# Shaping a helical minibinder for a thioredoxin family protein

The target is a thioredoxin family protein from Bacteroidota. Its binding site is a mostly helical surface, with a nonpolar patch bordered by acidic side chains and loops.

Target sequence: MNPNWQELKAVGELPEIVLKSAERPQILFKHSTRCSISTMALNRLMKLDYAFFAQADFYYLDLIAHRDVSAAIADTFDVHHESPQVVVVMNGEATYDASHMEINVAELMTETARNS

Starting binder, 94 residues: QGGGGGKSEEELERQEERLEREAIILLKIFILIYREYRAAAEAAKNAKSPEEQQKAESKMEALARLGEAIIKHMKEIDEREKEIEEEIKKAEQQ

In silico complex, binder last:
Amino acid sequence: MNPNWQELKAVGELPEIVLKSAERPQILFKHSTRCSISTMALNRLMKLDYAFFAQADFYYLDLIAHRDVSAAIADTFDVHHESPQVVVVMNGEATYDASHMEINVAELMTETARNS
Amino acid sequence: QGGGGGKSEEELERQEERLEREAIILLKIFILIYREYRAAAEAAKNAKSPEEQQKAESKMEALARLGEAIIKHMKEIDEREKEIEEEIKKAEQQ
């Protein structure tokens, strides 16, 4: 169980994420519930070390249910939409993204720490 | 053709799509306000006179009020979208 994961369900939640990104990294995971690659990526992310979880805020987005939020992320942060995809936001800007089989826990941890 | 007071499922879906586009526009404006707020905060930190500091701080206050208004409006859009989804469900039950 990871207590830091929050479900992102509405475009109106994104301003708070932008504000928080000035203090700690905001990690957005775009999940397709009908895709085994996405489920595998999610399971890898759920095994992250608790010390890393304390350094960032994590959001899970159901792409099937919330296409508007997915579009808002892509358009606002200038990141080409992929599924699955992880996006790191710091200081109101996307500083890292990875998609599909490229989603890698060690790389996510390194890039999140490097860009803080 | 339905009665005058009801909206078809198709009309409700179009209204929802317009609200979604409006929310994305508001988010983009919020990002611009956020960037201006950060620039003003930097100016206040680097101010060389009380007058420069006051000007920067007044700008920060104005931008914060605008940002808060945008957040409030986006939350109202979120609530309206939930209402539309409920109305669509009712229309589908007919």

The binder's first helix lies across target V11, L14, P15, V18 and L19, and reaches target D68, D75 and N91. Its second helix meets target A10, V11, G12 and P15. All substitutions are in the binder, and each design is built on and compared with the best design so far. Every structure and outcome here is computed, and none has been confirmed by experiment.

## R38Y

Binder R38 hydrogen-bonds to target N91. Once R38Y is in the sequence, predicted affinity is about the same. The tyrosine leaves N91 and, along with binder Y34, rests on target A22, so new packing may offset the lost bonds. The starting design stays.

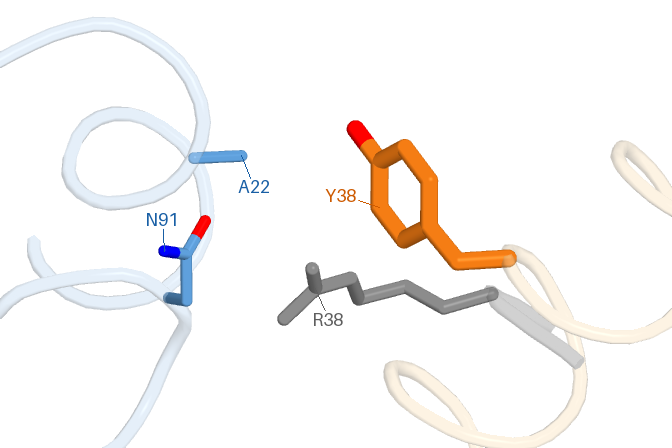
R38Y near target A22 and N91, with the old side chain gray, the new one orange and target residues blue. In every panel, a dashed line is a polar contact in that particular model; the text follows the consensus of the predictions, so the two can differ.

## K28Y + F30I + I71V + D78T

Binder K28 pairs with target D75, F30 covers target P15, V18 and L19, I71 touches P15, and D78 hydrogen-bonds to the target G12 backbone. Put simply, this binder is predicted to stick far less tightly. No reliable pose emerges. Losing both a salt bridge and a central aromatic ring is a plausible cause.

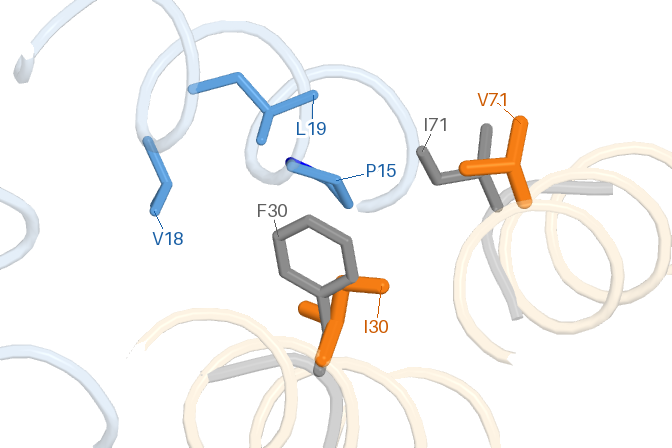
F30I and I71V laid onto the earlier pose, beside target P15, V18 and L19.

## E20G + K28R + R38Y + D78A

Binder E20 sits against the like-charged target D68, while K28, R38 and D78 bond to target D75, N91 and G12, respectively. The predicted effect on binding is negative. R28 keeps the salt bridge, but G20 and A78 make no lasting contact, and Y38 only grazes target A22. Since R38Y alone is neutral, suspicion falls on the lost backbone bond and on glycine, which tends to weaken helices.

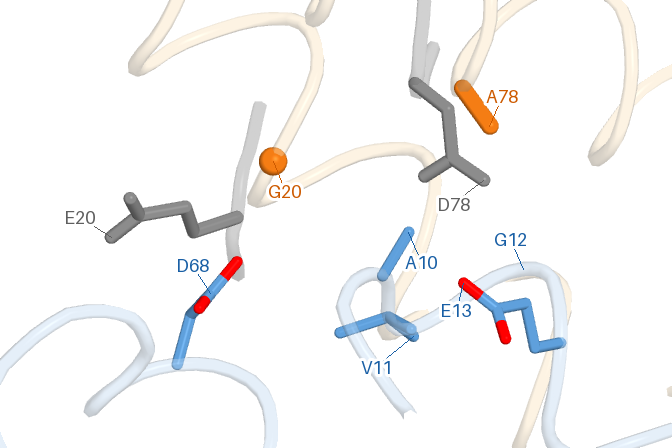
D78A and E20G near target A10, G12 and D68.

## E20H + A23L + L27Q + K28R

Binder E20 and K28 face target D68 and D75, A23 touches target V11, and L27 packs against target L14, P15 and T76. If tested, this design should come out behind the best design so far. Q27 hydrogen-bonds to T76 but brings a polar amide onto the nonpolar patch, which may be costly. Binder I24 also loses target A72.

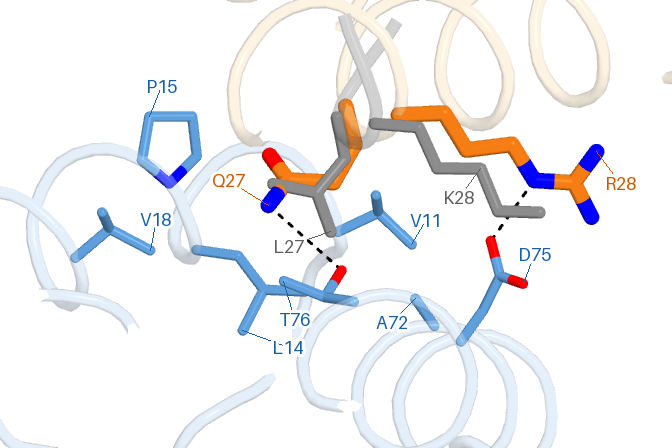
L27Q and K28R near target L14, P15, D75 and T76.

## E20K + I24L + Y34V + M74A

Binder E20 faces target D68, and I24 touches target A72. Binder Y34 spans target V18, L19, N91 and G92, while M74 covers target V11, G12 and P15. Following these substitutions, the modelled complex shows roughly unchanged binding. K20 forms a salt bridge with D68 and L24 keeps A72, but V34 only brushes V18 and A74 retains just G12. Better charge pairing may balance the lost packing. The starting design stays.

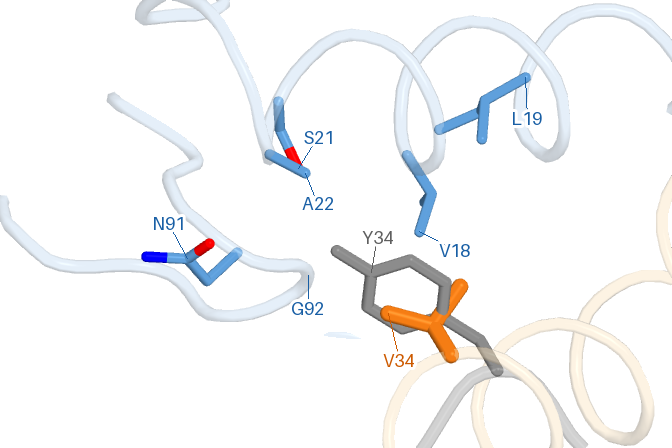
Y34V near target V18, L19, N91 and G92.

## L27K + F30W + Y34I + R35Y

Binder L27, F30 and Y34 line the nonpolar patch, and R35 grazes target E93. These substitutions render the binder far less potent in predicted binding. The pose changes: positions 27, 30 and 34 lose steady contact, and Y35 settles on target A71, A72 and D75. A lysine would be costly to bury on the patch, which may help drive the shift.

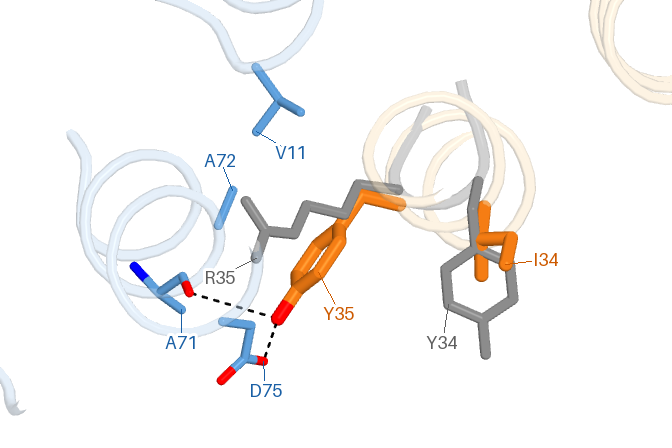
Y34I and R35Y, with the old binder laid onto the new pose, near target A71, A72 and D75.

## E20K + I24L + A43I + I71V

Binder E20, I24 and I71 touch target D68, A72 and P15, respectively, while A43 has no steady partner. With these substitutions, predicted affinity is higher. K20 turns repulsion from D68 into a salt bridge, and L24 reaches target V11 as well as A72. V71 keeps P15, and I43 stays off the target. Charge pairing and added packing are likely reasons, though neither is isolated. This becomes the best design so far, and all four substitutions carry forward.

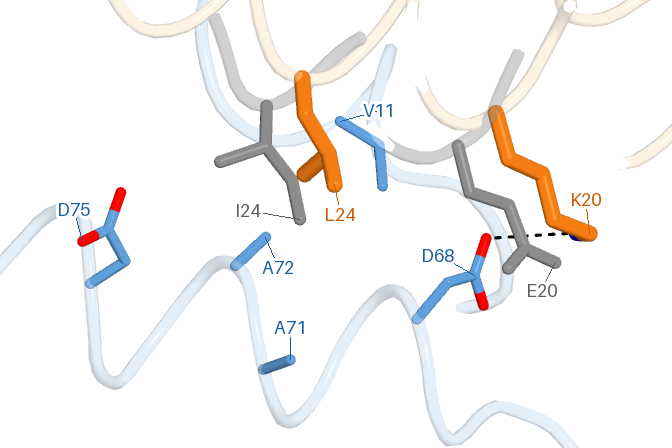
I24L and E20K near target V11, D68 and A72.

## A23F + L24E + R35N + D78E

Binder A23 and L24 share target V11, R35 skims target T76 and E93, and D78 bonds to target G12. This binder is expected to stick much less tightly, and it has no dependable pose. Phenylalanine may crowd V11, while glutamate at 24 puts a charge on nonpolar surface.

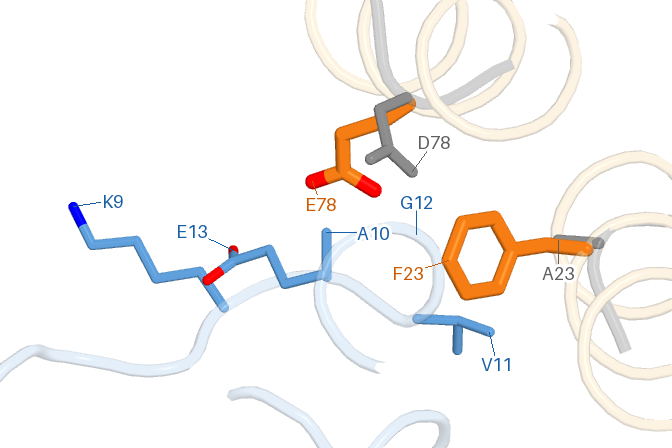
D78E and A23F laid onto the earlier pose, near target A10, V11 and G12.

## K20Y + L24H + F30K + R38G

Binder K20 and R38 bond to target D68 and N91, while L24 and F30 cover the nonpolar patch. The computed effect on binding is strongly negative, with no clear placement on the target. Removing the salt bridge while making nonpolar positions polar probably leaves too little to hold the helix down.

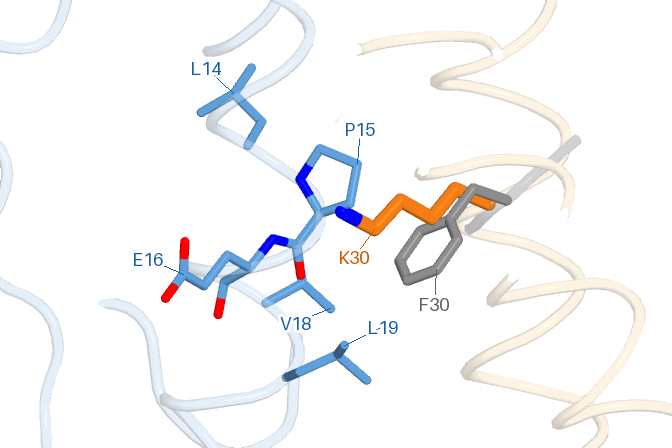
F30K laid onto the earlier pose, beside target P15, V18 and L19.

## L27M + F30I + M74Q + D78M

Binder L27, F30 and M74 surround target P15, and D78 bonds to target G12. This design is predicted to fall far behind the best design so far. Its pose is uncertain. Most of the new side chains are nonpolar, which suggests that hydrophobicity alone is not enough.

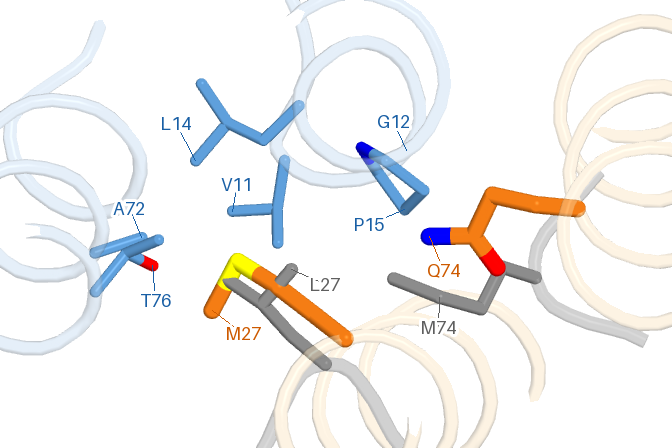
L27M and M74Q near target V11, G12, L14 and P15.

## F30N + Y34F + R38P + D78P

Binder F30 and Y34 share target V18 and L19, while R38 and D78 bond to target N91 and G12. The modelled complex shows severely impaired binding and no trustworthy pose. Proline lacks the backbone NH that helices rely on, so both helices may be distorted, and asparagine is a poor stand-in for the ring at 30.

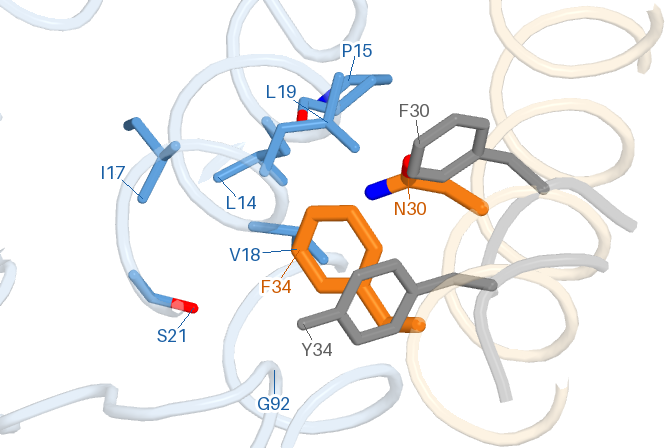
Y34F and F30N laid onto the earlier pose, near target P15, V18, L19 and G92.

## I31L

Binder I31 packs against target V18 and T76. I31L leaves the binder about as potent in predicted binding. Leucine keeps both partners, while binder L27 gains T76 and both L24 and L27 lose target V11. The similar side chain seems merely to redistribute packing, and I31 stays.

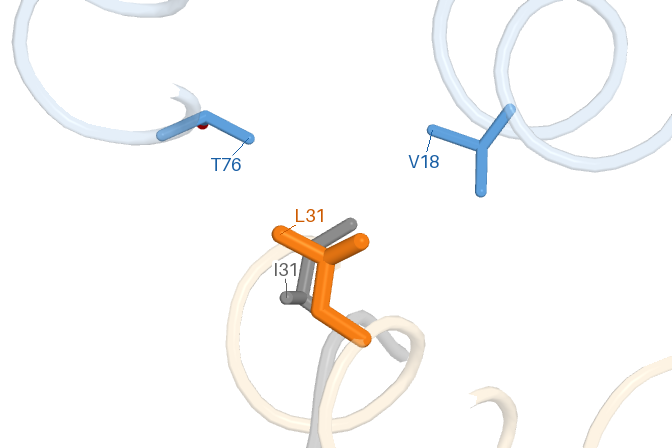
I31L beside target V18 and T76.

## K20V + L24I + R35F + V71E

Binder K20 pairs with target D68, L24 touches target V11 and A72, R35 skims target T76 and E93, and V71 meets target P15. Once these substitutions are in, predicted affinity is far lower, and no convincing pose appears. L24I only restores the starting residue, so the lost salt bridge and a charge against P15 are likelier causes.

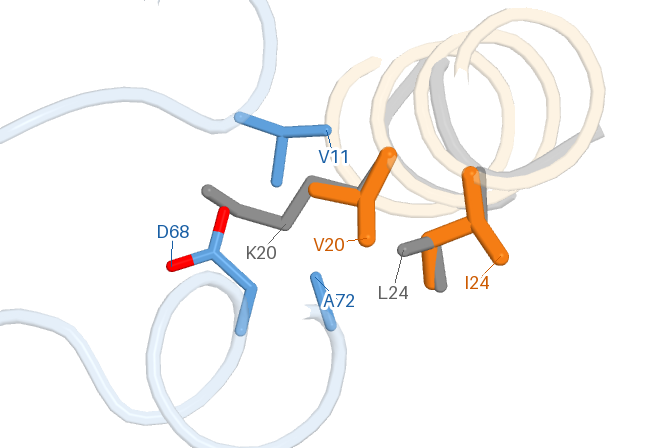
L24I and K20V laid onto the earlier pose, near target V11, D68 and A72.

## L27I

Binder L27 lies on target V11, L14 and P15. With L27I, the binder is predicted to stick much as before. Isoleucine keeps these partners and adds target T76, while binder L24 loses V11. Either isomer appears to fit, and L27 stays.

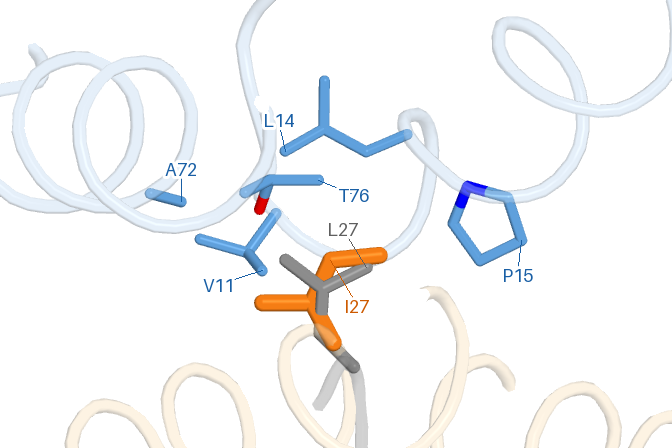
L27I among target V11, L14, P15 and T76.

## L24D + K28I + F30I + Y34R

Binder L24, F30 and Y34 pack along the nonpolar patch, and K28 pairs with target D75. The expected effect on binding is sharply negative, and the pose cannot be trusted. The chemistry looks reversed, with charges facing nonpolar surface and a hydrocarbon facing an acid.

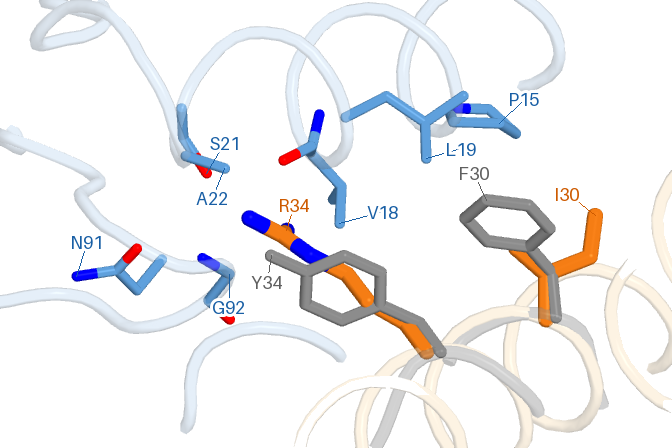
Y34R and F30I laid onto the earlier pose, near target P15, V18, L19 and N91.

## I31M

Binder I31 contacts target V18 and T76. If tested, I31M should come out ahead of the best design so far. Methionine has the same partners, so the contacts do not explain the gain, although its longer, flexible chain may fit more closely than isoleucine or leucine. M31 carries forward.

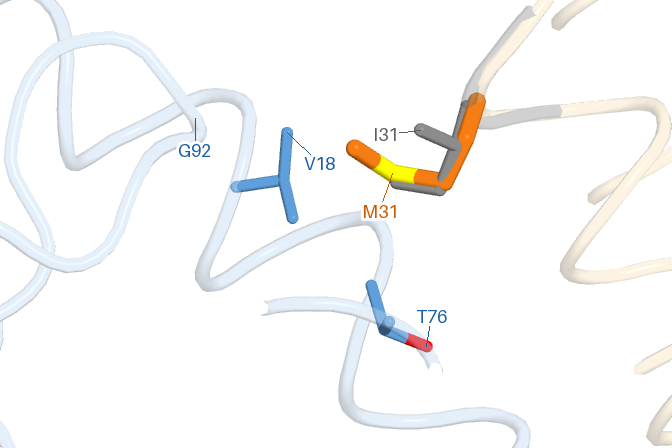
I31M near target V18, T76 and G92.

## F30L + M31T + V71Y + D78T

Binder F30 and M31 share target V18, V71 touches target P15, and D78 meets target A10 and G12. Following these substitutions, predicted binding is greatly impaired, with no reliable pose. Smaller side chains at 30 and 31 may leave gaps, while tyrosine may crowd P15.

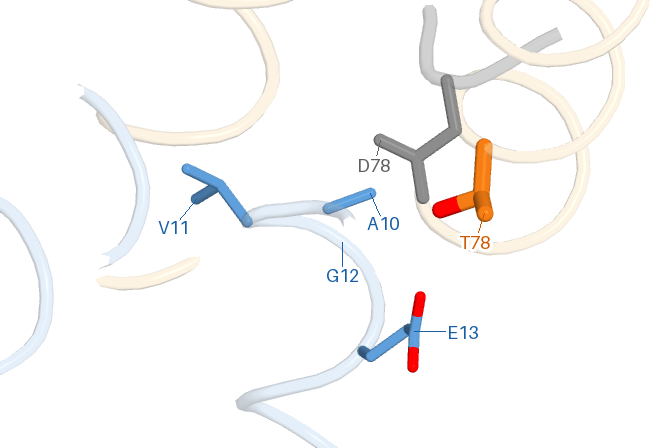
D78T near target A10, V11, G12 and E13.

## What this target wants from a binder

The best design overall carries E20K + I24L + I31M + A43I + I71V, and it is predicted to bind far better than the start, with a confidently modelled interface.

Final sequence: QGGGGGKSEEELERQEERLKREALILLKIFMLIYREYRAAAEIAKNAKSPEEQQKAESKMEALARLGEAIVKHMKEIDEREKEIEEEIKKAEQQ

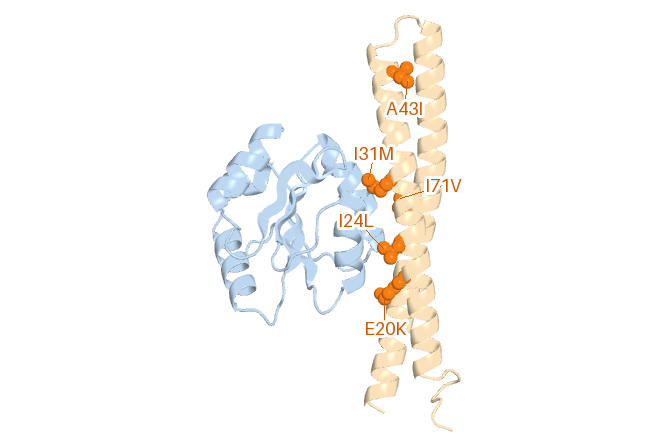
The final complex, with the target pale blue, the binder pale orange and side chains that differ from the start as orange spheres.

The predictions favor a nonpolar binder face over target V11, L14, P15, V18 and L19. That means leucine at 24, leucine or isoleucine at 27, phenylalanine at 30 and methionine at 31, supported by A23, Y34, V71 and M74. Every design that replaces F30 fares far worse, though each also carries other substitutions.

At the rim, they favor positive charges at binder 20 and 28, opposite target D68 and D75, and aspartate at 78 for the target G12 backbone, although none of these is tested alone. Binder position 38 accepts arginine or tyrosine.

They argue against polar or charged side chains on the nonpolar patch, proline or glycine within the helices, and changing several central packing residues at once.